# Minibinder substitutions against a HIT domain-containing protein

Target, a HIT domain-containing protein: MECLGCKLANEEEIIYKVYEDDYVTCFLDHAPFYTGHTLIVPKQHVVEVDELDDCVAKAIMDASKVIAKAIKLLYKPDGITIYQNGGIFNELTHYHMHVVPRYKERSFAEFYTVQPGEQQNHNFEETKNLLKEAIEKIIHSEKV

Starting binder, 72 residues: GRRPTPAEAREFQARFRELRLEYARLAPGLSDVDRGQLEMGLIQAHEVVQWGTAAKARRALREMQRALDRFR

Folding the sequences together gives this model.
């Protein structure tokens, strides 16, 4: 099957991978809203949220928790938005969850006073390395 | 339709970044309803820029620009 989502999740396309397990691959969004914007993509071909097997759904949610913790550690956002697009709005035609750091709306003057994660020029290699390291520390510290 | 070339993809990503920055400048002066509507538009434009055809991406970027222009 020639699914781009399958290729991304199984590393048949170049990605900035930050985490993976037996069920999912997590990598940086390539047109991020903010630095650290990450996608969680199942390795199995599945399109809609209501088609996810329980084990895959659990793996997606577990990954989202670790990624959110890493984003909070590195970028100190005001919040995290998690979403997925379905139906005609899923252009990839493969399930993918977005984990997006969010920051308060700012006045024009306040706009130029930015937090680390609000920067608009994204260095993907650096962000990948920072997120991988943070995720590894979080997983290691959460032993049993 | 066809997927963007690498050069087109970079152009679309740069244009999307510019639209997002424009939204950020407008957002403090908008109502909650208008912010919500524009953010939904940005979410959809982002999806099309990332995974859509070149033609869809161009349309999505134009439509997002028009949406923002209504609040200037």
């Amino acid at each position: 099957m020639e699914c781009l989502g399958c290729k991304l999740a199984n590393e048949e396309e170049i990605i900035y991978k930050v985490y993976e397990d037996d069920y999912v691959t997590c990598f940086l969004d390539h047109a991020p809203f903010y630095t650290g914007h990450t996608l969680i993509v199942p390795k199995q071909h599945v399109v809609e949220v209501d088609e996810l097997d329980d084990c895959v759904a659990k793996a997606i949610m577990d990954a989202s928790k670790v990624i959110a913790k890493a984003i909070k550690l590195l970028y100190k956002p005001d919040g995290i938005t998690i979403y997925q697009n379905g139906g005609i709005f899923n252009e990839l035609t493969h399930y993918h969850m977005h984990v997006v750091p969010r920051y308060k709306e700012r006045s024009f003057a306040e706009f130029y006073t930015v937090q680390p994660g609000e920067q608009q020029n994204h260095n993907f290699e650096e962000t990948k390395n920072l997120l991988k390291e943070a995720i590894e520390k979080i997983i290691h510290s959460e032993k049993v | 339709g066809r997927r963007p070339t690498p050069a087109e993809a970079r152009e679309f990503q740069a244009r999307f970044r510019e639209l997002r920055l424009e939204y950020a400048r407008l957002a403090p002066g908008l109502s909650d309803v208008d912010r919500g509507q524009l953010e939904m538009g940005l979410i959809q434009a982002h999806e099309v820029v990332q995974w859509g055809t070149a033609a869809k991406a161009r349309r999505a970027l134009r439509e997002m620009q028009r949406a923002l222009d209504r609040f200037r």

The binder has three helices, and its site on the target consists mostly of loops. Helix 1 lies against target A31 and F33 and reaches R106 and S107. Helix 2 runs from target R102 and E105, past D29, N85 and H96, to a group of leucines that includes L4, L8 and L92. Helix 3 adds a salt bridge to target E91.

All structures and binding outcomes described here come from computation, not from experiment. Each round makes one substitution in the best design so far and is judged against that design.

## Helix 2 and the loop that follows it

Round 1 tests H46→K. Binder H46 hydrogen-bonds to target D29 and the backbone of A31, and rests against A31 and F33. Predicted affinity decreases, so the histidine stays. The lysine forms a salt bridge with D29 and contacts target A31, F33 and H37, but lacks the backbone hydrogen bond. A charge pair apparently cannot replace a ring whose two nitrogens can serve separate partners.

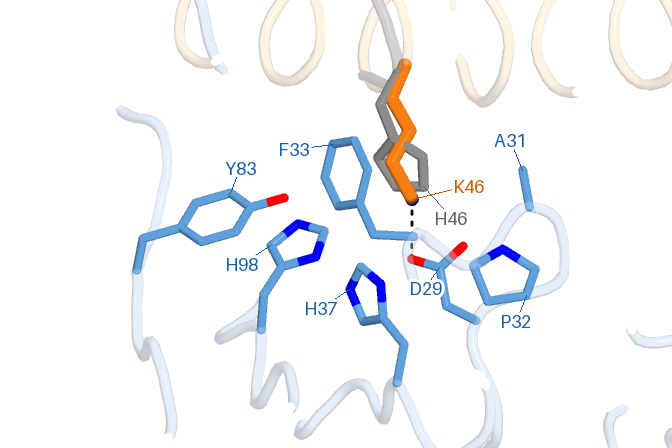
H46→K near target D29, A31, F33 and H37, with the old side chain in gray, the new one in orange and target residues in blue. Here and below, any dashes link polar atoms that lie close in one sampled model; a bond that most other predictions lack is treated as absent in the text.

Round 2 makes E47→T. The binder's glutamate hydrogen-bonds to target N85, H96 and the backbone of E91, and lies against N90 and E91. The substitution is expected to reduce affinity sharply and is dropped. Threonine only grazes target N85, F89 and E91, probably because it is too short to reach the polar groups that hold the carboxylate.

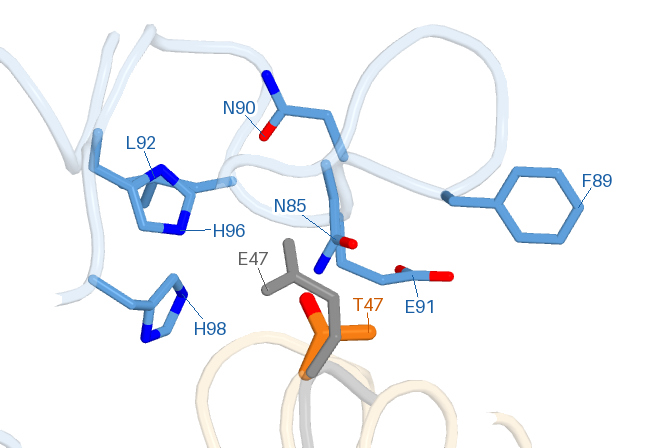
E47→T among target N85, F89, E91 and H96.

In round 3, G52→S adds a side chain in the loop after helix 2, where the glycine has only a faint contact with target E91. Predicted affinity is essentially unchanged, and G52 is retained. The serine sits against E91 and hydrogen-bonds to it, while binder Q13 picks up target H30. The new bond may do little more than replace bonds to water.

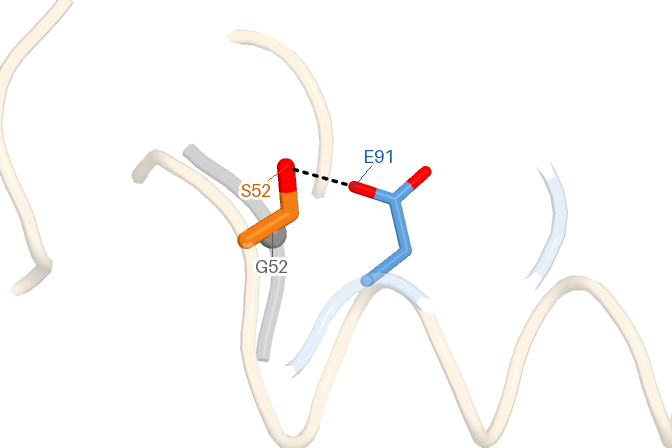
G52→S beside target E91.

Round 4 returns to helix 2 with Q50→Y. Binder Q50 hydrogen-bonds to target D29 and touches H30. The change is predicted to be severely damaging and is not kept. Tyrosine contacts both residues and bonds to the H30 backbone, and binder E39 gains a contact with target F108. However, the hydrogen bond to D29 is gone, and that loss, perhaps compounded by the bulk of the ring, is the likely cost.

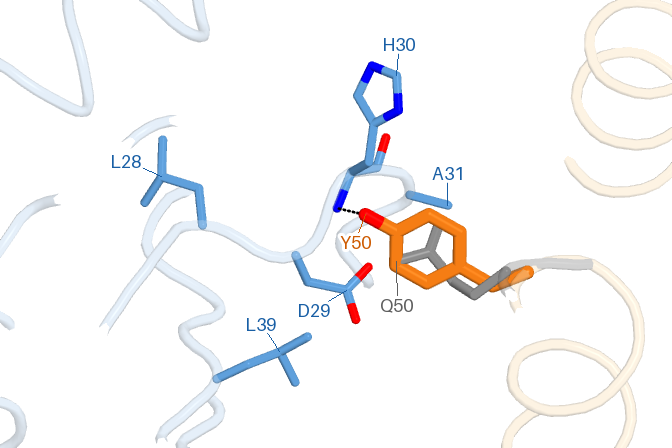
Q50→Y with target D29, H30 and A31.

## Around target F33 and R102

Round 5 tries Q13→W on helix 1, where the glutamine leans on target A31. Affinity is expected to fall, so Q13 remains. Tryptophan touches A31 too but finds no new partner, while binder L42 loses target F33 and binder H46 no longer packs against A31. The large indole may disturb its neighbours without offering anything in return.

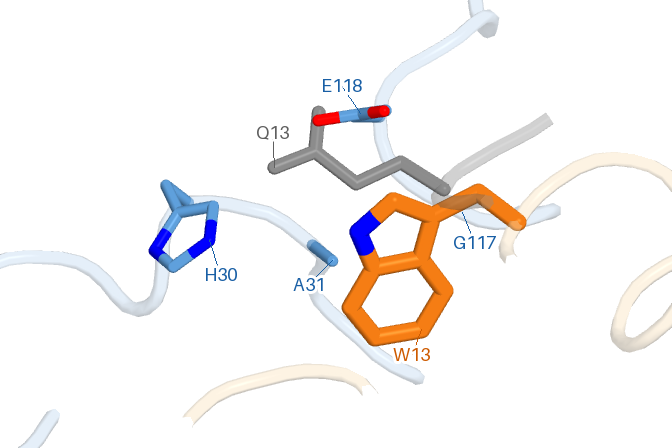
Q13→W next to target H30 and A31.

Round 6, E39→N, replaces a helix 2 glutamate that forms a salt bridge with target R102. This is predicted to be damaging, and the glutamate is kept. Asparagine makes no lasting contact with the target, and binder L42 again loses F33. A shorter, neutral side chain presumably lacks both the reach and the charge to pair with the arginine.

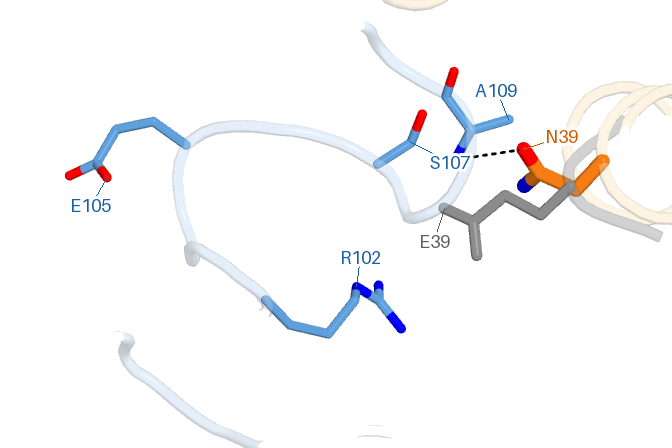
E39→N with target R102 and E105.

In round 7 the substitution is R20→Y. This helix 1 arginine lies against target F33 and hydrogen-bonds to Q120 and the backbone of P32 and F33. Predicted affinity decreases, and the change is discarded. Tyrosine gives up those bonds for contacts with target F33, F108 and Y112. Binder R17 also meets Y112, while L42 loses F33. The aromatic packing seems not to repay the lost polar interactions.

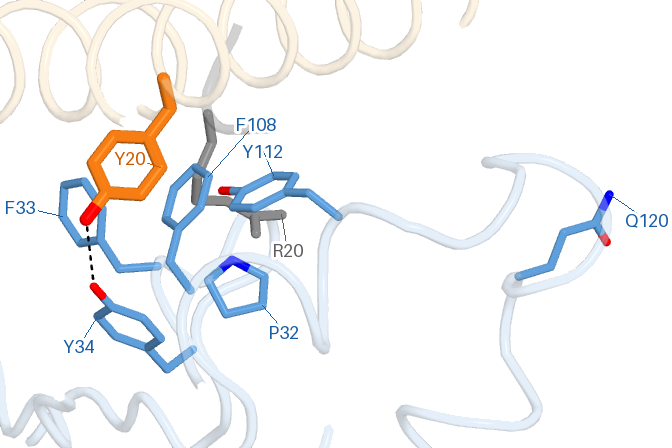
R20→Y among target P32, F33, F108, Y112 and Q120.

Round 8 introduces F16→V one helical turn away, where the binder's phenylalanine meets target F33. The substitution is expected to reduce affinity, so F16 stays. Valine has no stable contact with the target, and the contact between binder L42 and F33 also disappears. Covering F33 from this position probably takes a large hydrophobic side chain.

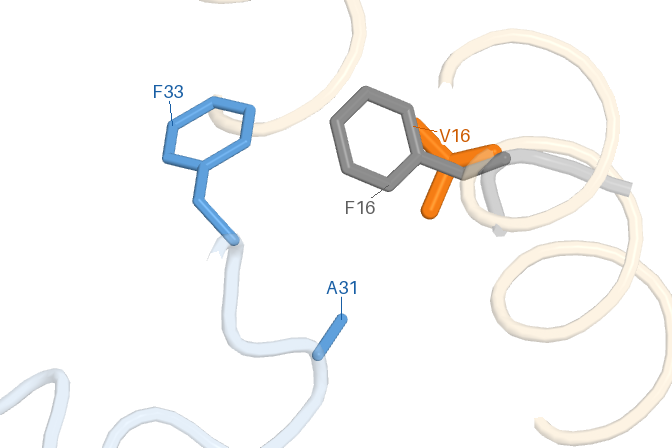
F16→V beside target A31 and F33.

Round 9 tests R20→F, again replacing the arginine that contacts target P32, F33 and Q120. It is predicted to be tolerated, with no clear gain, so R20 is retained. Phenylalanine nestles against target F33, Y34 and F108. Unlike tyrosine, it reaches Y34 and has no hydroxyl to accommodate, which may let its packing offset the missing hydrogen bonds. Binder L42 loses F33 here as well, so that loss alone is unlikely to explain the earlier declines.

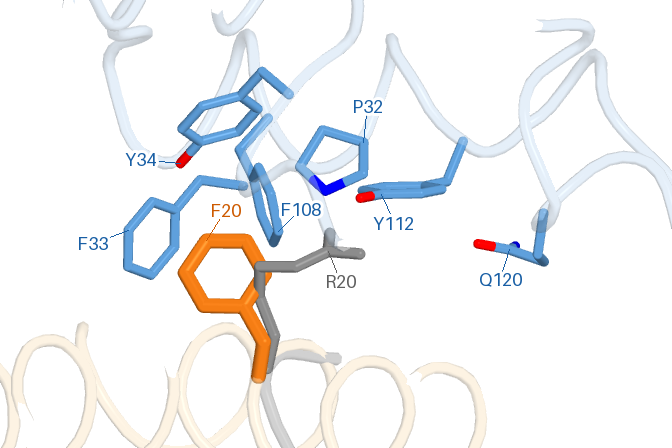
R20→F among target F33, Y34, F108 and Q120.

## Target acids E91 and D29

Round 10 makes K56→I on helix 3, where the lysine forms a salt bridge with target E91. Predicted affinity drops, and the lysine stays. Isoleucine merely brushes E91, which suggests that the position contributes through its charge and length.

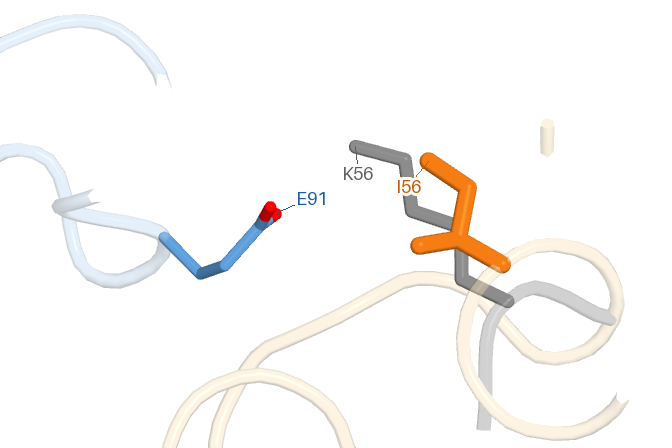
K56→I opposite target E91.

Round 11, H46→T, revisits the binder histidine that bonds to target D29 and the A31 backbone and touches F33. The substitution is predicted to be highly damaging and is set aside. The complex cannot be modelled with confidence, so there are no reliable new contacts to interpret. As with lysine, an inability to bridge both polar partners is a plausible cause, and threonine would also fill less space.

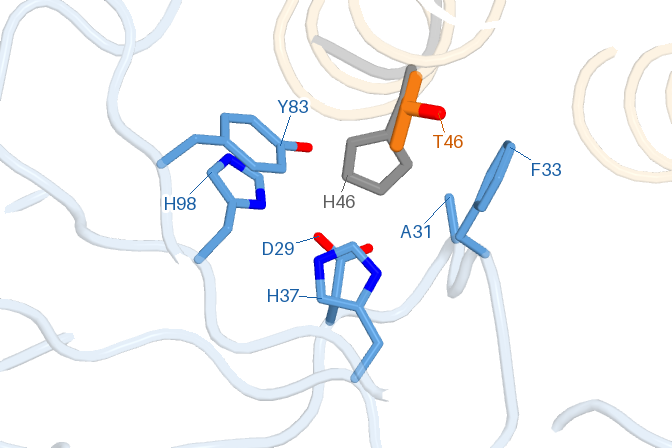
H46→T with target D29, A31 and F33.

## The target loop from E105 to S107

Round 12 places P28→L at the far end of helix 1, where the proline touches target R106 and S107. The substitution is expected to enhance affinity, and this variant becomes the best design so far. Leucine lies against target E105 and S107. Its longer, more flexible side chain may fit this loop better, and removing proline may also ease the helix backbone, though the contacts cannot distinguish these explanations.

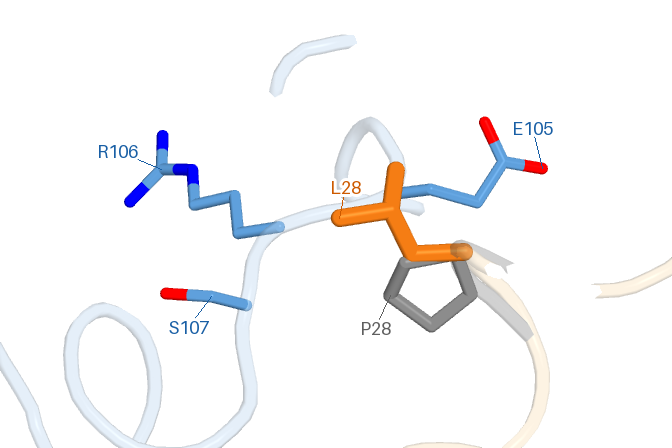
P28→L against target E105, R106 and S107.

## The target loops around E91 and H30

Round 13 tests E47→D in the design carrying P28→L. Here binder E47 hydrogen-bonds to target N85, H96 and the E91 backbone, and rests against E91. Predicted affinity decreases steeply, so E47 is kept. Aspartate preserves the interactions with E91 and H96 but loses N85. Together with the threonine result, this suggests that charge is not enough and that the site needs the full reach of glutamate.

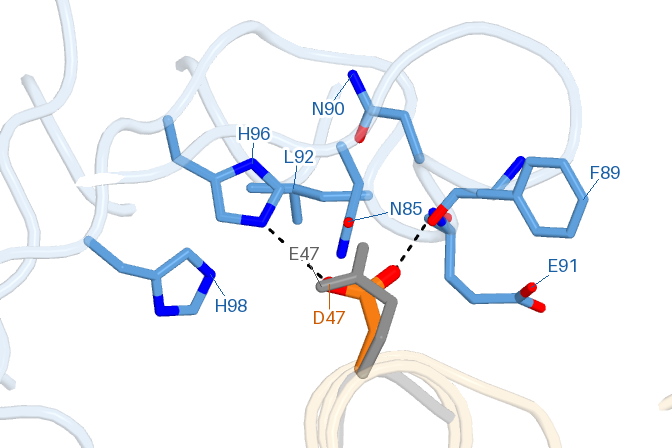
E47→D among target N85, E91 and H96.

Round 14 tries Q50→M. In the best design so far, the glutamine hydrogen-bonds to target D29 and contacts A31. The change is expected to reduce affinity and is not carried forward. Methionine touches target H30 instead, while binder R17 gains a bond to the H30 backbone and binder I43 meets target F33. Like tyrosine, methionine leaves the hydrogen bond to D29 unmade, which points to that bond as the main job of this position.

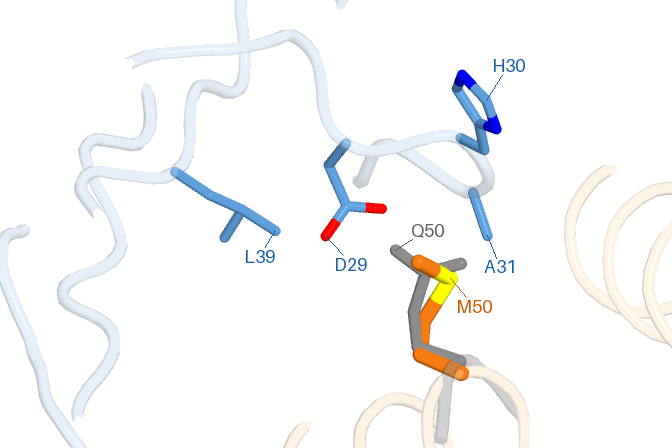
Q50→M with target D29, H30 and A31.

Round 15 makes Q13→R, replacing the helix 1 glutamine that touches target A31. Predicted affinity increases, and the best design so far now carries Q13→R/P28→L. Arginine lies along both H30 and A31 of the target, and binder I43 gains a contact with F33. A slender, flexible chain probably follows this loop better than the rigid tryptophan does. No salt bridge appears, so any role for the charge is uncertain.

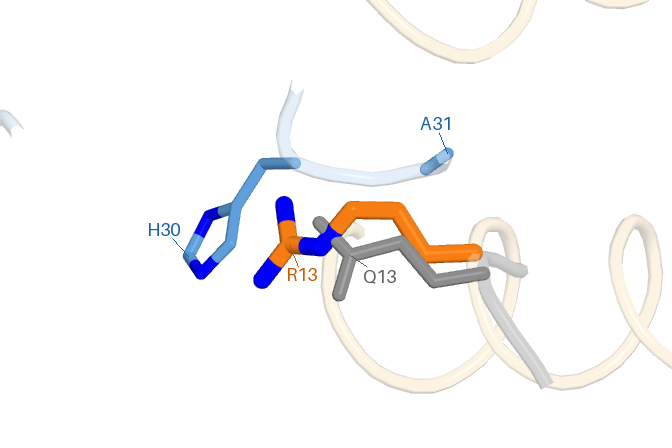
Q13→R next to target H30 and A31.

Round 16, W51→I, alters the helix 2 tryptophan that spans target L4, L8, L39, E91 and L92. The substitution is predicted to be very damaging, and W51 stays. Isoleucine reaches only E91 and L92. Helix 1 contacts also shift: binder L28 loses target R106 and S107, L21 trades target Q120 for Y112, A24 meets target F108, and R20 bonds to the target P32 backbone. The smaller side chain likely leaves the leucine patch uncovered and lets the binder settle differently.

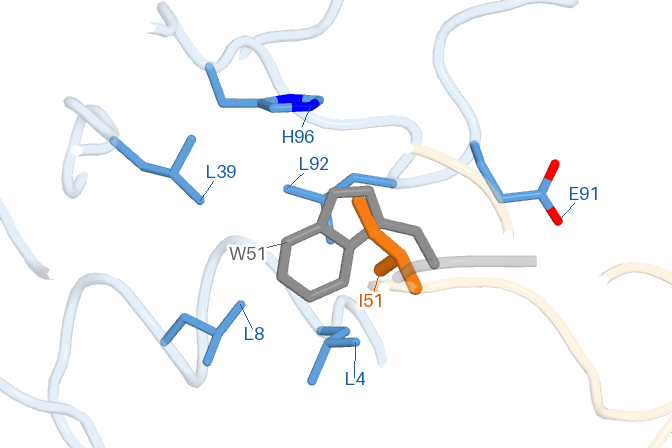
W51→I among target L4, L8, L39, E91 and L92.

## The whole interface

The best design overall carries Q13→R/P28→L. Its predicted affinity is far higher than that of the starting binder, and its interface is modelled with confidence.

Final binder: GRRPTPAEAREFRARFRELRLEYARLALGLSDVDRGQLEMGLIQAHEVVQWGTAAKARRALREMQRALDRFR

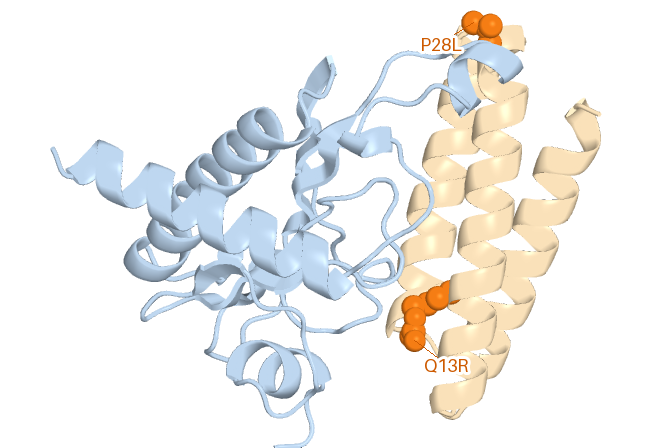
The final complex, with the target in pale blue, the binder in pale orange and the side chains changed by Q13→R/P28→L as orange spheres.

The predictions favor a closely matched helix 2, where the largest losses occur. Binder H46 bridges target D29 and the A31 backbone, E47 reaches target N85, H96 and the E91 backbone, and Q50 gives D29 another hydrogen bond. Binder W51 supplies a broad ring for the target's leucine patch. Supporting these are a large hydrophobic residue at binder position 16 against target F33, an acid at 39 facing target R102 and a base at 56 facing target E91.

The predicted gains lie on helix 1, with arginine at binder position 13 along target H30 and A31, and leucine at 28 against target E105 to S107. Binder position 20 accepts arginine or phenylalanine, and 52 accepts glycine or serine.

The predictions argue against shortening the side chains at binder positions 16, 46, 47 and 51, breaking the salt bridges at 39 and 56, and placing tryptophan at 13 or tyrosine at 20. They also disfavor trading the hydrogen bonds of H46 or Q50 for other interactions, even when the replacement touches more of the target.